The target is a biotin/lipoyl-containing protein from Pseudoramibacter alactolyticus, or possibly one domain of it: MRMGAFRDIPSVILQRHRRCGIAKQFGKEQSMKQINMPKYGATMEEGEVTKWLVKVGDKVEKGDPIAEIESEKLSNTLEALESGTVKELLVEEGGEAKVGDPIMILE

The starting binder is a nanobody, numbered sequentially rather than by an antibody scheme: QVQLQESGGGLVQAGGSLRLSCAASGSTSRIGSMGWYRQAPGKQRELVAVIEGDKTYYADSVKGRFTISRDNAKNTVYLQMDSLRPEDTAVYYCNADLDPYLGFSYWGQGTQVTVSS

The two are predicted to dock like this:
Amino acid sequence: MRMGAFRDIPSVILQRHRRCGIAKQFGKEQSMKQINMPKYGATMEEGEVTKWLVKVGDKVEKGDPIAEIESEKLSNTLEALESGTVKELLVEEGGEAKVGDPIMILE
Amino acid sequence: QVQLQESGGGLVQAGGSLRLSCAASGSTSRIGSMGWYRQAPGKQRELVAVIEGDKTYYADSVKGRFTISRDNAKNTVYLQMDSLRPEDTAVYYCNADLDPYLGFSYWGQGTQVTVSS
Repeated sequence: MRMGAFRDIPSVILQRHRRCGIAKQFGKEQSMKQINMPKYGATMEEGEVTKWLVKVGDKVEKGDPIAEIESEKLSNTLEALESGTVKELLVEEGGEAKVGDPIMILE
Repeated sequence: QVQLQESGGGLVQAGGSLRLSCAASGSTSRIGSMGWYRQAPGKQRELVAVIEGDKTYYADSVKGRFTISRDNAKNTVYLQMDSLRPEDTAVYYCNADLDPYLGFSYWGQGTQVTVSS
């Protein structure tokens, strides 16, 4: 027996899109890169940005540490997946975000 | 890295149709989902449709009128927009999320859709 249509049950990614704040200052003429709260463990639902290692205006390179993230069972250093200039930090130090929520904008 | 390029926007009369395209290029193998958002003047960007594998999701305001689809050979996602209304007027942005363990998303530059009454 099939339970419900999948279109009526949002995926984890779809729910993150519904709740995601989007940088209020997206450039109309430029593509943006968005860093979201990563999922470090299978049961992780949210994380805390305990420390930003970069600030608005900083240039980062792939592999550069950009934040310290802490969840209930894990702490990790988040690294940039691509180079860019930090345009916006969307979560304050000590603030929490659910997995998939935007936390930084790179340009 | 991934680049997203939208196309297909324009001016159309109410009741008309448009098909938006979003071509992904670059390192596309880790893309987990793609979708469309829109932003009308003075409003927050809102989700329109998402495709992840064989699963699709639509905002209630467009359900039954818009269809998202994907051509994996071209790494291109489409938004077929039928029965357009003036309230569909917005800049439409393509989005691509990498898998959730990576926490990274890409956005296109946007394409304007204007629906005249």

The center of the site is a target strand running from K33 to N36. The binder's CDR3 lies alongside it, with backbone hydrogen bonds from G103 to target N36 and from S105 to target Q34. Binder P100 and W107 extend this pairing to target K39 and M32. Nearby, binder F104 and Y106 reach the target loop carrying L81 and E82, while CDR2 and the framework meet the target's N-terminal region, including I13, L14, H17 and F26.

All structures and outcomes here come from computational prediction of the interface, with nothing measured. Each round mutates the current lead, initially the starting binder, and is compared with it.

Round 1 tests S105H in CDR3. Besides its backbone pairing, the serine rests against target Q34 and hydrogen bonds to target N36. The histidine likely makes a much looser binder, and no reliable complex emerges. Its ring may be too bulky for a position so close to the target strand.

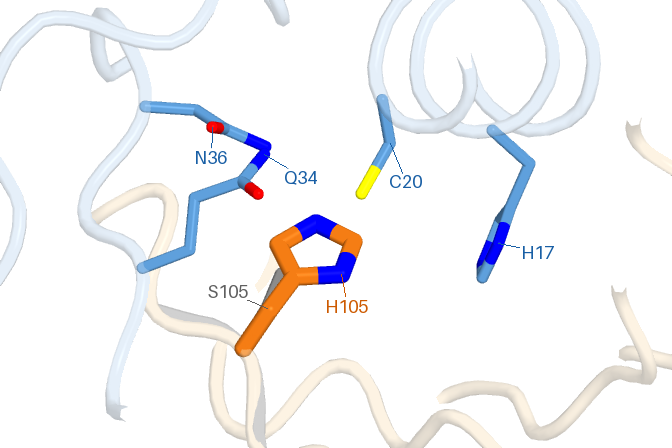
S105H near target Q34 and N36, with the old side chain gray, the new one orange and target residues blue. In every panel, a dashed line is a polar contact in that particular model; the discussion ignores those that don't recur across predictions.

Round 2 tests S33M/P100F/Y106N. S33, in CDR1, grazes target I13. In CDR3, P100 bonds through its backbone to target K39, and Y106 lies against target K33 and E82, hydrogen bonding to the latter. Together the mutations are predicted to yield a far looser binder, with no dependable pose. Losing the proline's rigidity or the tyrosine's reach could be responsible, but the effects cannot be separated.

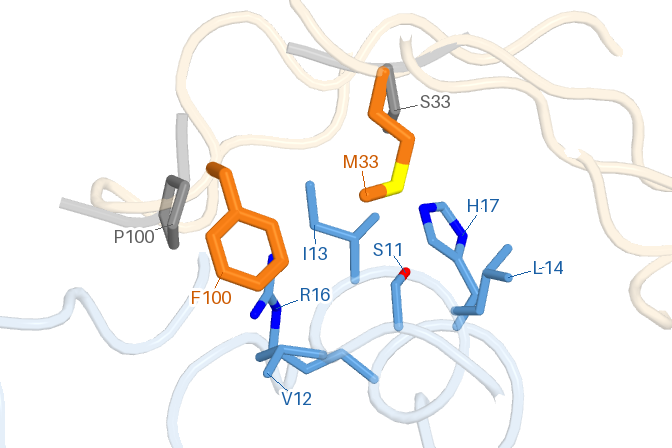
P100F and S33M laid onto the lead's pose, near target V12, I13 and R16.

Round 3 tests Y57R/Y101F/S105L. Y57, in CDR2, contacts target L14, Y101 in CDR3 contacts target K39, and S105 sits beside target Q34 and N36. Computed binding is much weaker, and the complex is too uncertain to show contacts. Leucine is a plausible suspect, since it adds bulk at 105 and removes the hydroxyl, though the other mutations may contribute.

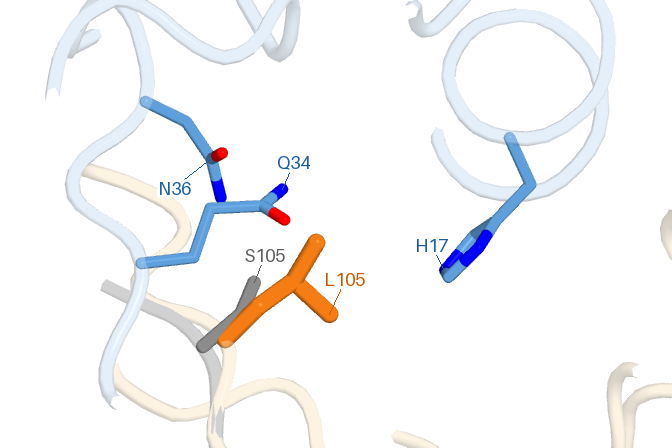
S105L laid onto the lead's pose, near target H17, Q34 and N36.

Round 4 tests F104L. This CDR3 phenylalanine fits against target K33, I35, L81 and E82. With leucine, the strength of the interaction should stay about the same, so the lead is retained. The smaller side chain keeps only target L81 and E82, while framework Y37 gains contact with target C20. An aromatic ring seems dispensable here when another hydrophobic group takes its place.

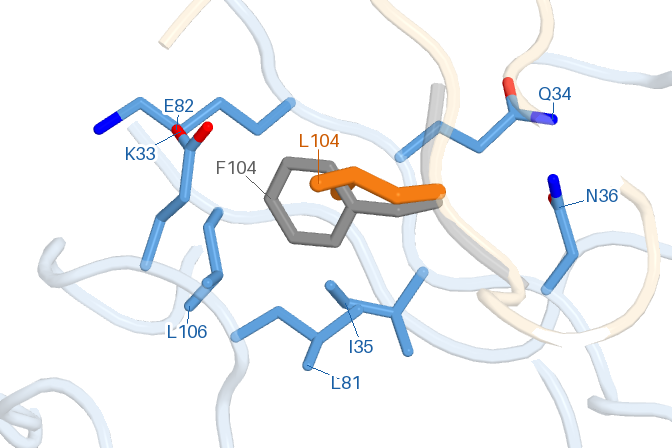
F104L among target K33, I35, L81 and E82.

Round 5 tests L98M/Y101T/Y106K, all in CDR3. L98 has no consistent partner, Y101 leans on target K39, and Y106 engages target K33 and E82. In the model this combination seems to hurt binding badly, leaving no trustworthy pose. A lysine at 106 could in principle pair with target E82, but it also gives up the ring and brings positive charge near target K33. That is one possible cause among three mutations.

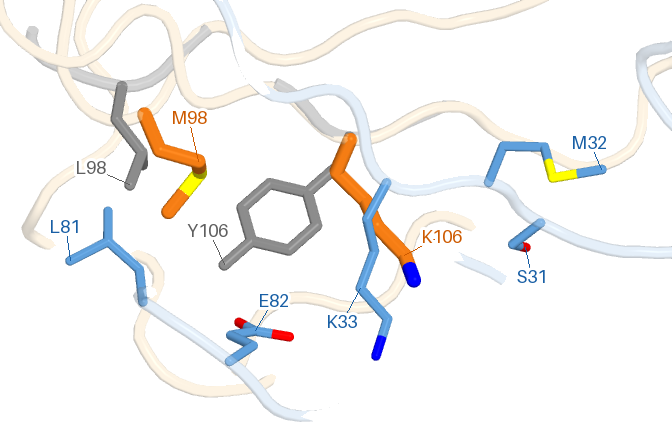
Y106K and L98M laid onto the lead's pose, near target K33, L81 and E82.

Round 6 tests G103L, at the CDR3 glycine whose backbone pairs with target N36. Predicted affinity drops sharply, and the binder cannot be placed with confidence. Glycine allows close approach and backbone angles that other residues resist, so a side chain here probably crowds or distorts the pairing.

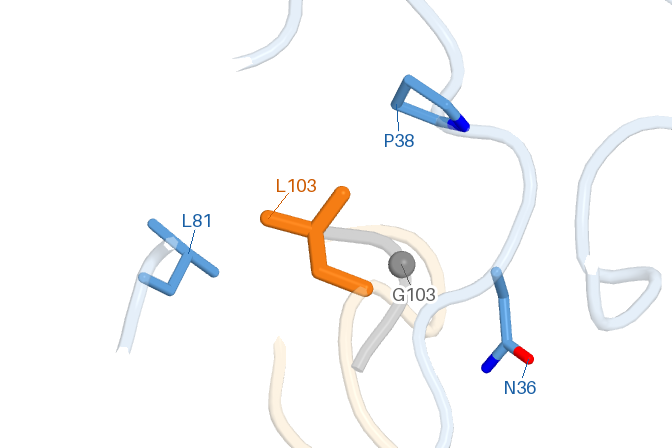
G103L near target N36, P38 and L81.

Round 7 tests S33P/Y57R/N95E. S33 brushes target I13, Y57 rests on target L14, and N95, at the base of CDR3, has no regular partner. The result is likely a far looser binder, without a credible pose. Proline could disturb the end of CDR1, and either new charge could be poorly accommodated. Y57R has now appeared in two unfavorable combinations, neither of which isolates it.

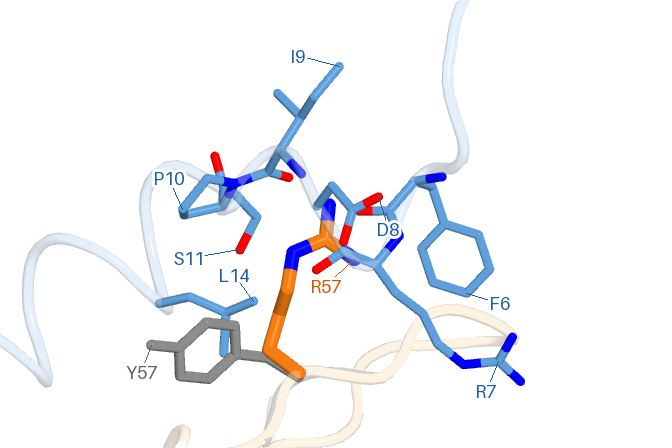
Y57R laid onto the lead's pose, near target I9, P10 and L14.

Round 8 tests Y101R alone, replacing the tyrosine that lies against target K39. It yields a binder predicted to be tighter, which becomes the current lead. The pose shifts, and the arginine only skims target P38 and K39. Such light contact does not explain the gain, which may come from the repositioning. In this pose, binder S33, Y37, N95 and D97 all make polar contacts with target R16.

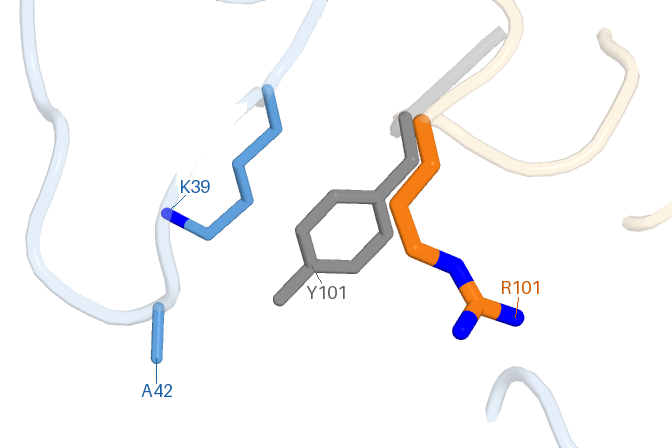
Y101R near target K39 and A42.

Round 9 tests D97E in CDR3, where the aspartate lies against target R16 and forms a salt bridge with it. Computed binding is essentially unaltered, and the mutation is not kept. The longer glutamate preserves the bridge and reaches target H17. As the pose shifts, binder Y37 and V50 also gain target H17, and Y57 moves from target I13 to L14, but Y37 and N95 lose their hydrogen bonds to target R16. The gains and losses appear to cancel.

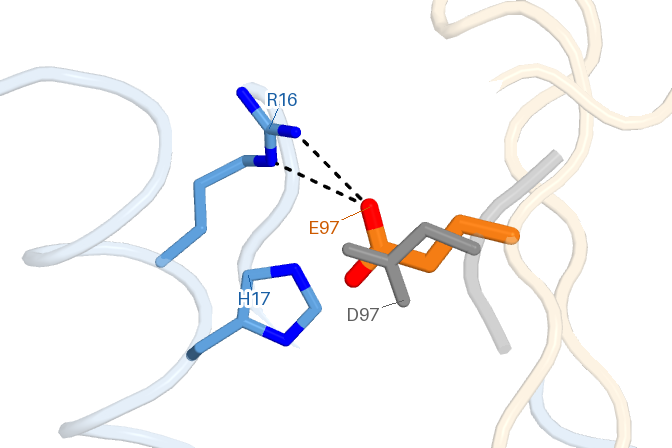
D97E beside target R16 and H17.

Round 10 tests R30F/S33Q/D99Y. In CDR1, R30 has a glancing contact with target L81 and S33 hydrogen bonds to target R16, while D99 in CDR3 has no lasting contact. The interaction should weaken greatly, and no reliable pose is found. Glutamine may be too long to reproduce the serine's bond, or tyrosine may disturb CDR3.

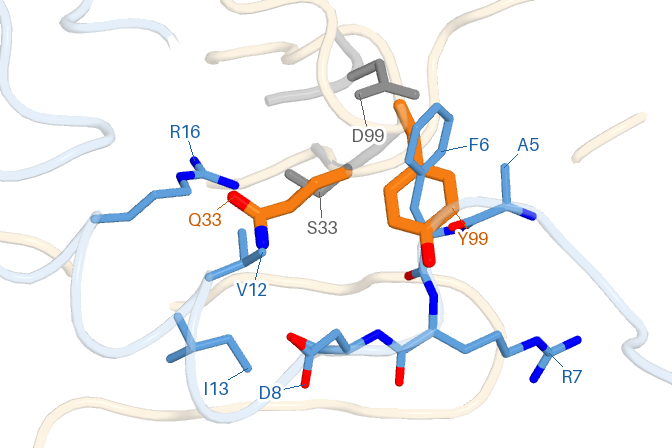
S33Q and D99Y laid onto the lead's pose, near target F6, I13 and R16.

Round 11 tests S105D, at the serine that hydrogen bonds to target N36 and pairs with target Q34. The modelled effect on binding is severely harmful, with no well-defined complex. Aspartate is fairly small, so bulk is probably not the whole story at 105. It cannot donate a hydrogen bond as a hydroxyl does, and its charge would be costly to bury.

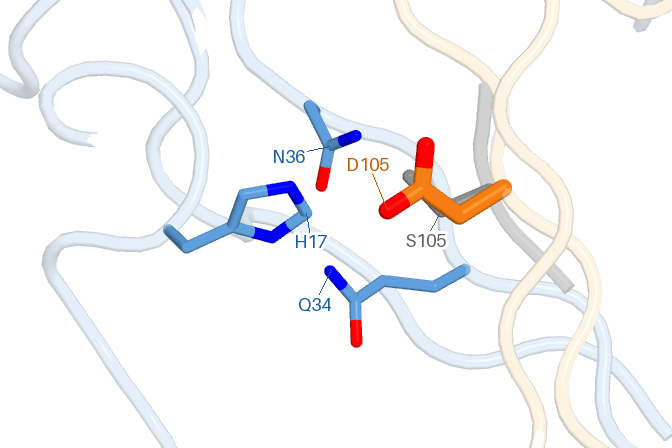
S105D near target H17, Q34 and N36.

Round 12 tests R30K, at the CDR1 arginine that just reaches target L81. Predicted affinity stays about level, and the lead is unchanged. The lysine makes no persistent contact, and binder Y57 loses its contact with target I13. Neither interaction seems to contribute much.

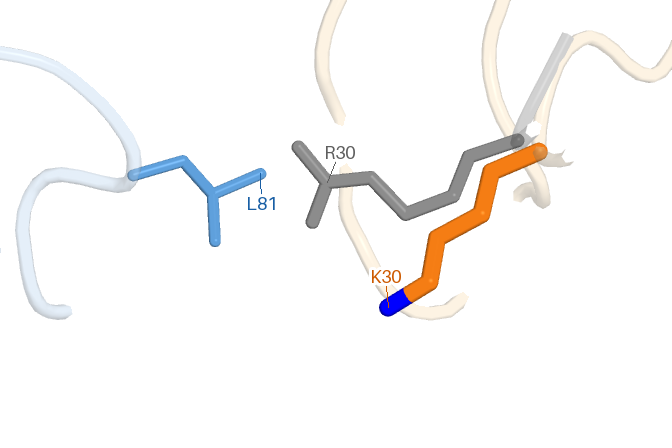
R30K near target L81.

Round 13 tests D99M, at a CDR3 position with no steady partner on the target. It likely makes a much looser binder, and the pose becomes unreliable. The contacts do not explain this. Aspartate may help shape the loop, which would also fit the result of the combination containing D99Y.

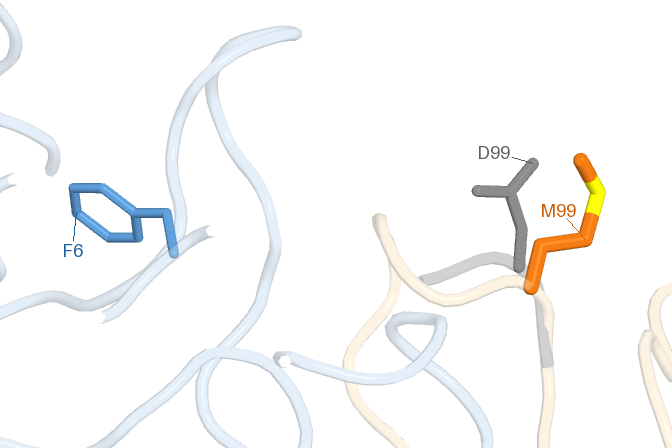
D99M near target F6.

Round 14 tests R30Y, again replacing the arginine at the edge of target L81. It yields a binder predicted to be roughly equivalent to the current lead, and is not carried forward. The tyrosine finds no regular partner. Binder S105 gains packing on target Q34, while Y37 and N95 lose their bonds to target R16. Since lysine and tyrosine are both tolerated, position 30 is probably peripheral.

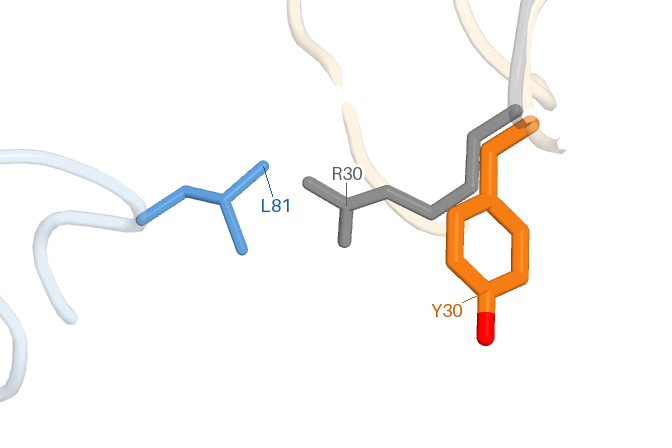
R30Y near target L81.

Round 15 tests G32A, at a CDR1 glycine that makes no consistent contact. Computed binding is tighter, and this variant, still carrying Y101R, becomes the current lead. The alanine has no steady partner either. The pose shifts and binder N95 loses its bond to target R16, so direct contacts do not account for the gain. Alanine may help by restricting the flexibility of CDR1.

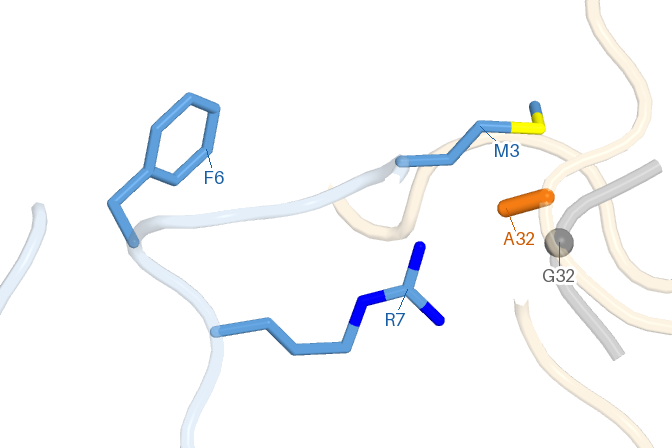
G32A near target M3, F6 and R7.

Round 16 tests S29I/G103D/Y106E. S29, in CDR1, has no stable contact, G103 pairs with target N36, and Y106 meets target K33 and E82. Binding should weaken drastically, and the model offers no convincing pose. Aspartate puts a side chain where leucine was already poorly tolerated, and glutamate at 106 could repel target E82. Either might be enough.

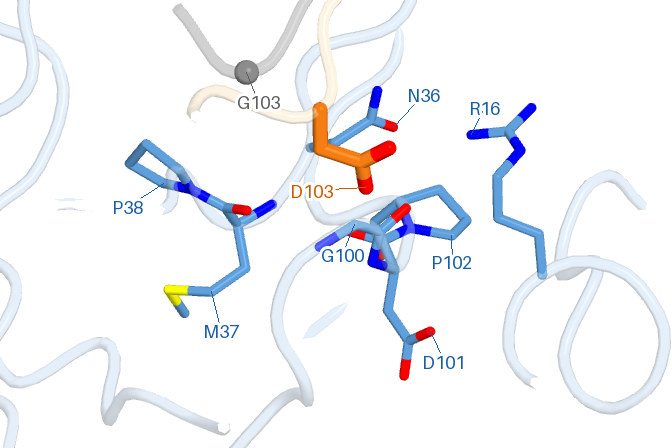
G103D laid onto the lead's pose, near target N36, M37 and P38.

Round 17 tests Y57L/D97E/S105T. In the current lead, Y57 lies on target I9 and P10, D97 no longer has a steady partner, and S105 bonds to target Q34 and N36. In the model the combination seems to help binding, and it becomes the lead. The pose shifts, with L57 against target H17 and R18, and E97 touching target I13 and forming a salt bridge with target R16. T105 keeps the serine's hydrogen bonds and adds packing on target Q34, plausibly because threonine retains the hydroxyl and adds only a methyl group.

Elsewhere, binder S33 gains target I13 and Y37 gains target G21 and I22, while W107 stops packing on target Q34. No single mutation can be credited, and D97E alone was predicted to be neutral in an earlier lead.

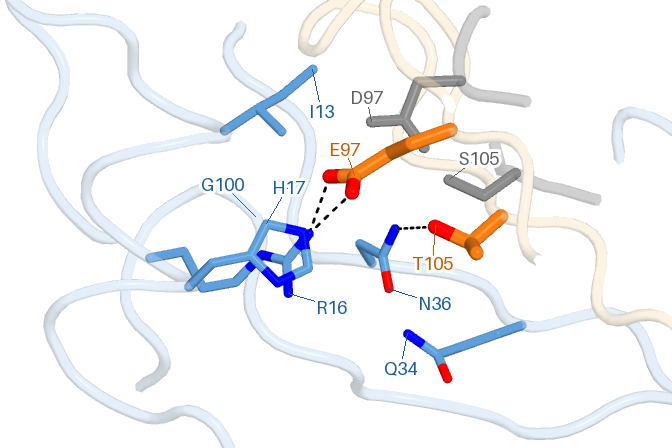
S105T and D97E near target I13, R16, Q34 and N36.

The best design overall carries G32A/Y57L/D97E/Y101R/S105T. It has a confidently modelled interface and is predicted to bind far better than the starting nanobody: QVQLQESGGGLVQAGGSLRLSCAASGSTSRIASMGWYRQAPGKQRELVAVIEGDKTLYADSVKGRFTISRDNAKNTVYLQMDSLRPEDTAVYYCNAELDPRLGFTYWGQGTQVTVSS

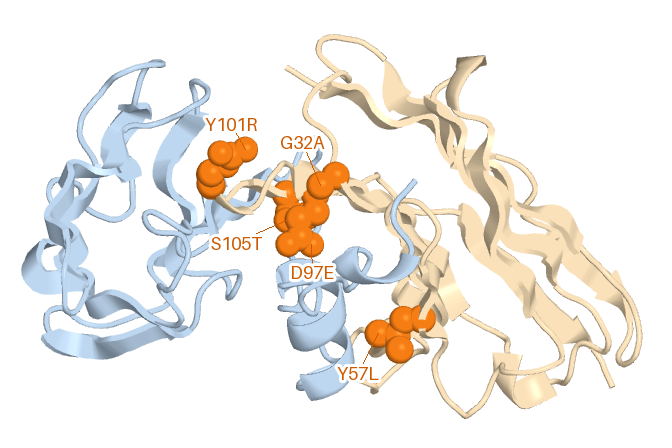
The final complex, with the target pale blue, the binder pale orange and side chains that differ from the start as orange spheres.

The predictions favor, above all, keeping the backbone pairing of binder P100, G103, T105 and W107 with target K39, N36, Q34 and M32. They prefer glycine at 103 and a small hydroxyl side chain, serine or threonine, at 105. Position 104 suits a hydrophobic group against target L81 and E82, whether phenylalanine or leucine. Tyrosine at 106 supplies both packing and a hydrogen bond to target E82, although its replacements were tested only in combinations.

A second contact area surrounds the target helix carrying I13, R16 and H17. The favored design offers it an acid at 97 for target R16, together with packing from binder Y37, L47, V50 and L57 around target H17. Framework R45 and W107 cover target A23 and F26. Alanine at 32 and arginine at 101 are also favored, apparently for indirect reasons, while position 30 tolerates variation.

The changes to avoid, on these predictions, are a side chain at 103, bulk or negative charge at 105, and large hydrophobic replacements for D99, even though that residue has no steady contact with the target.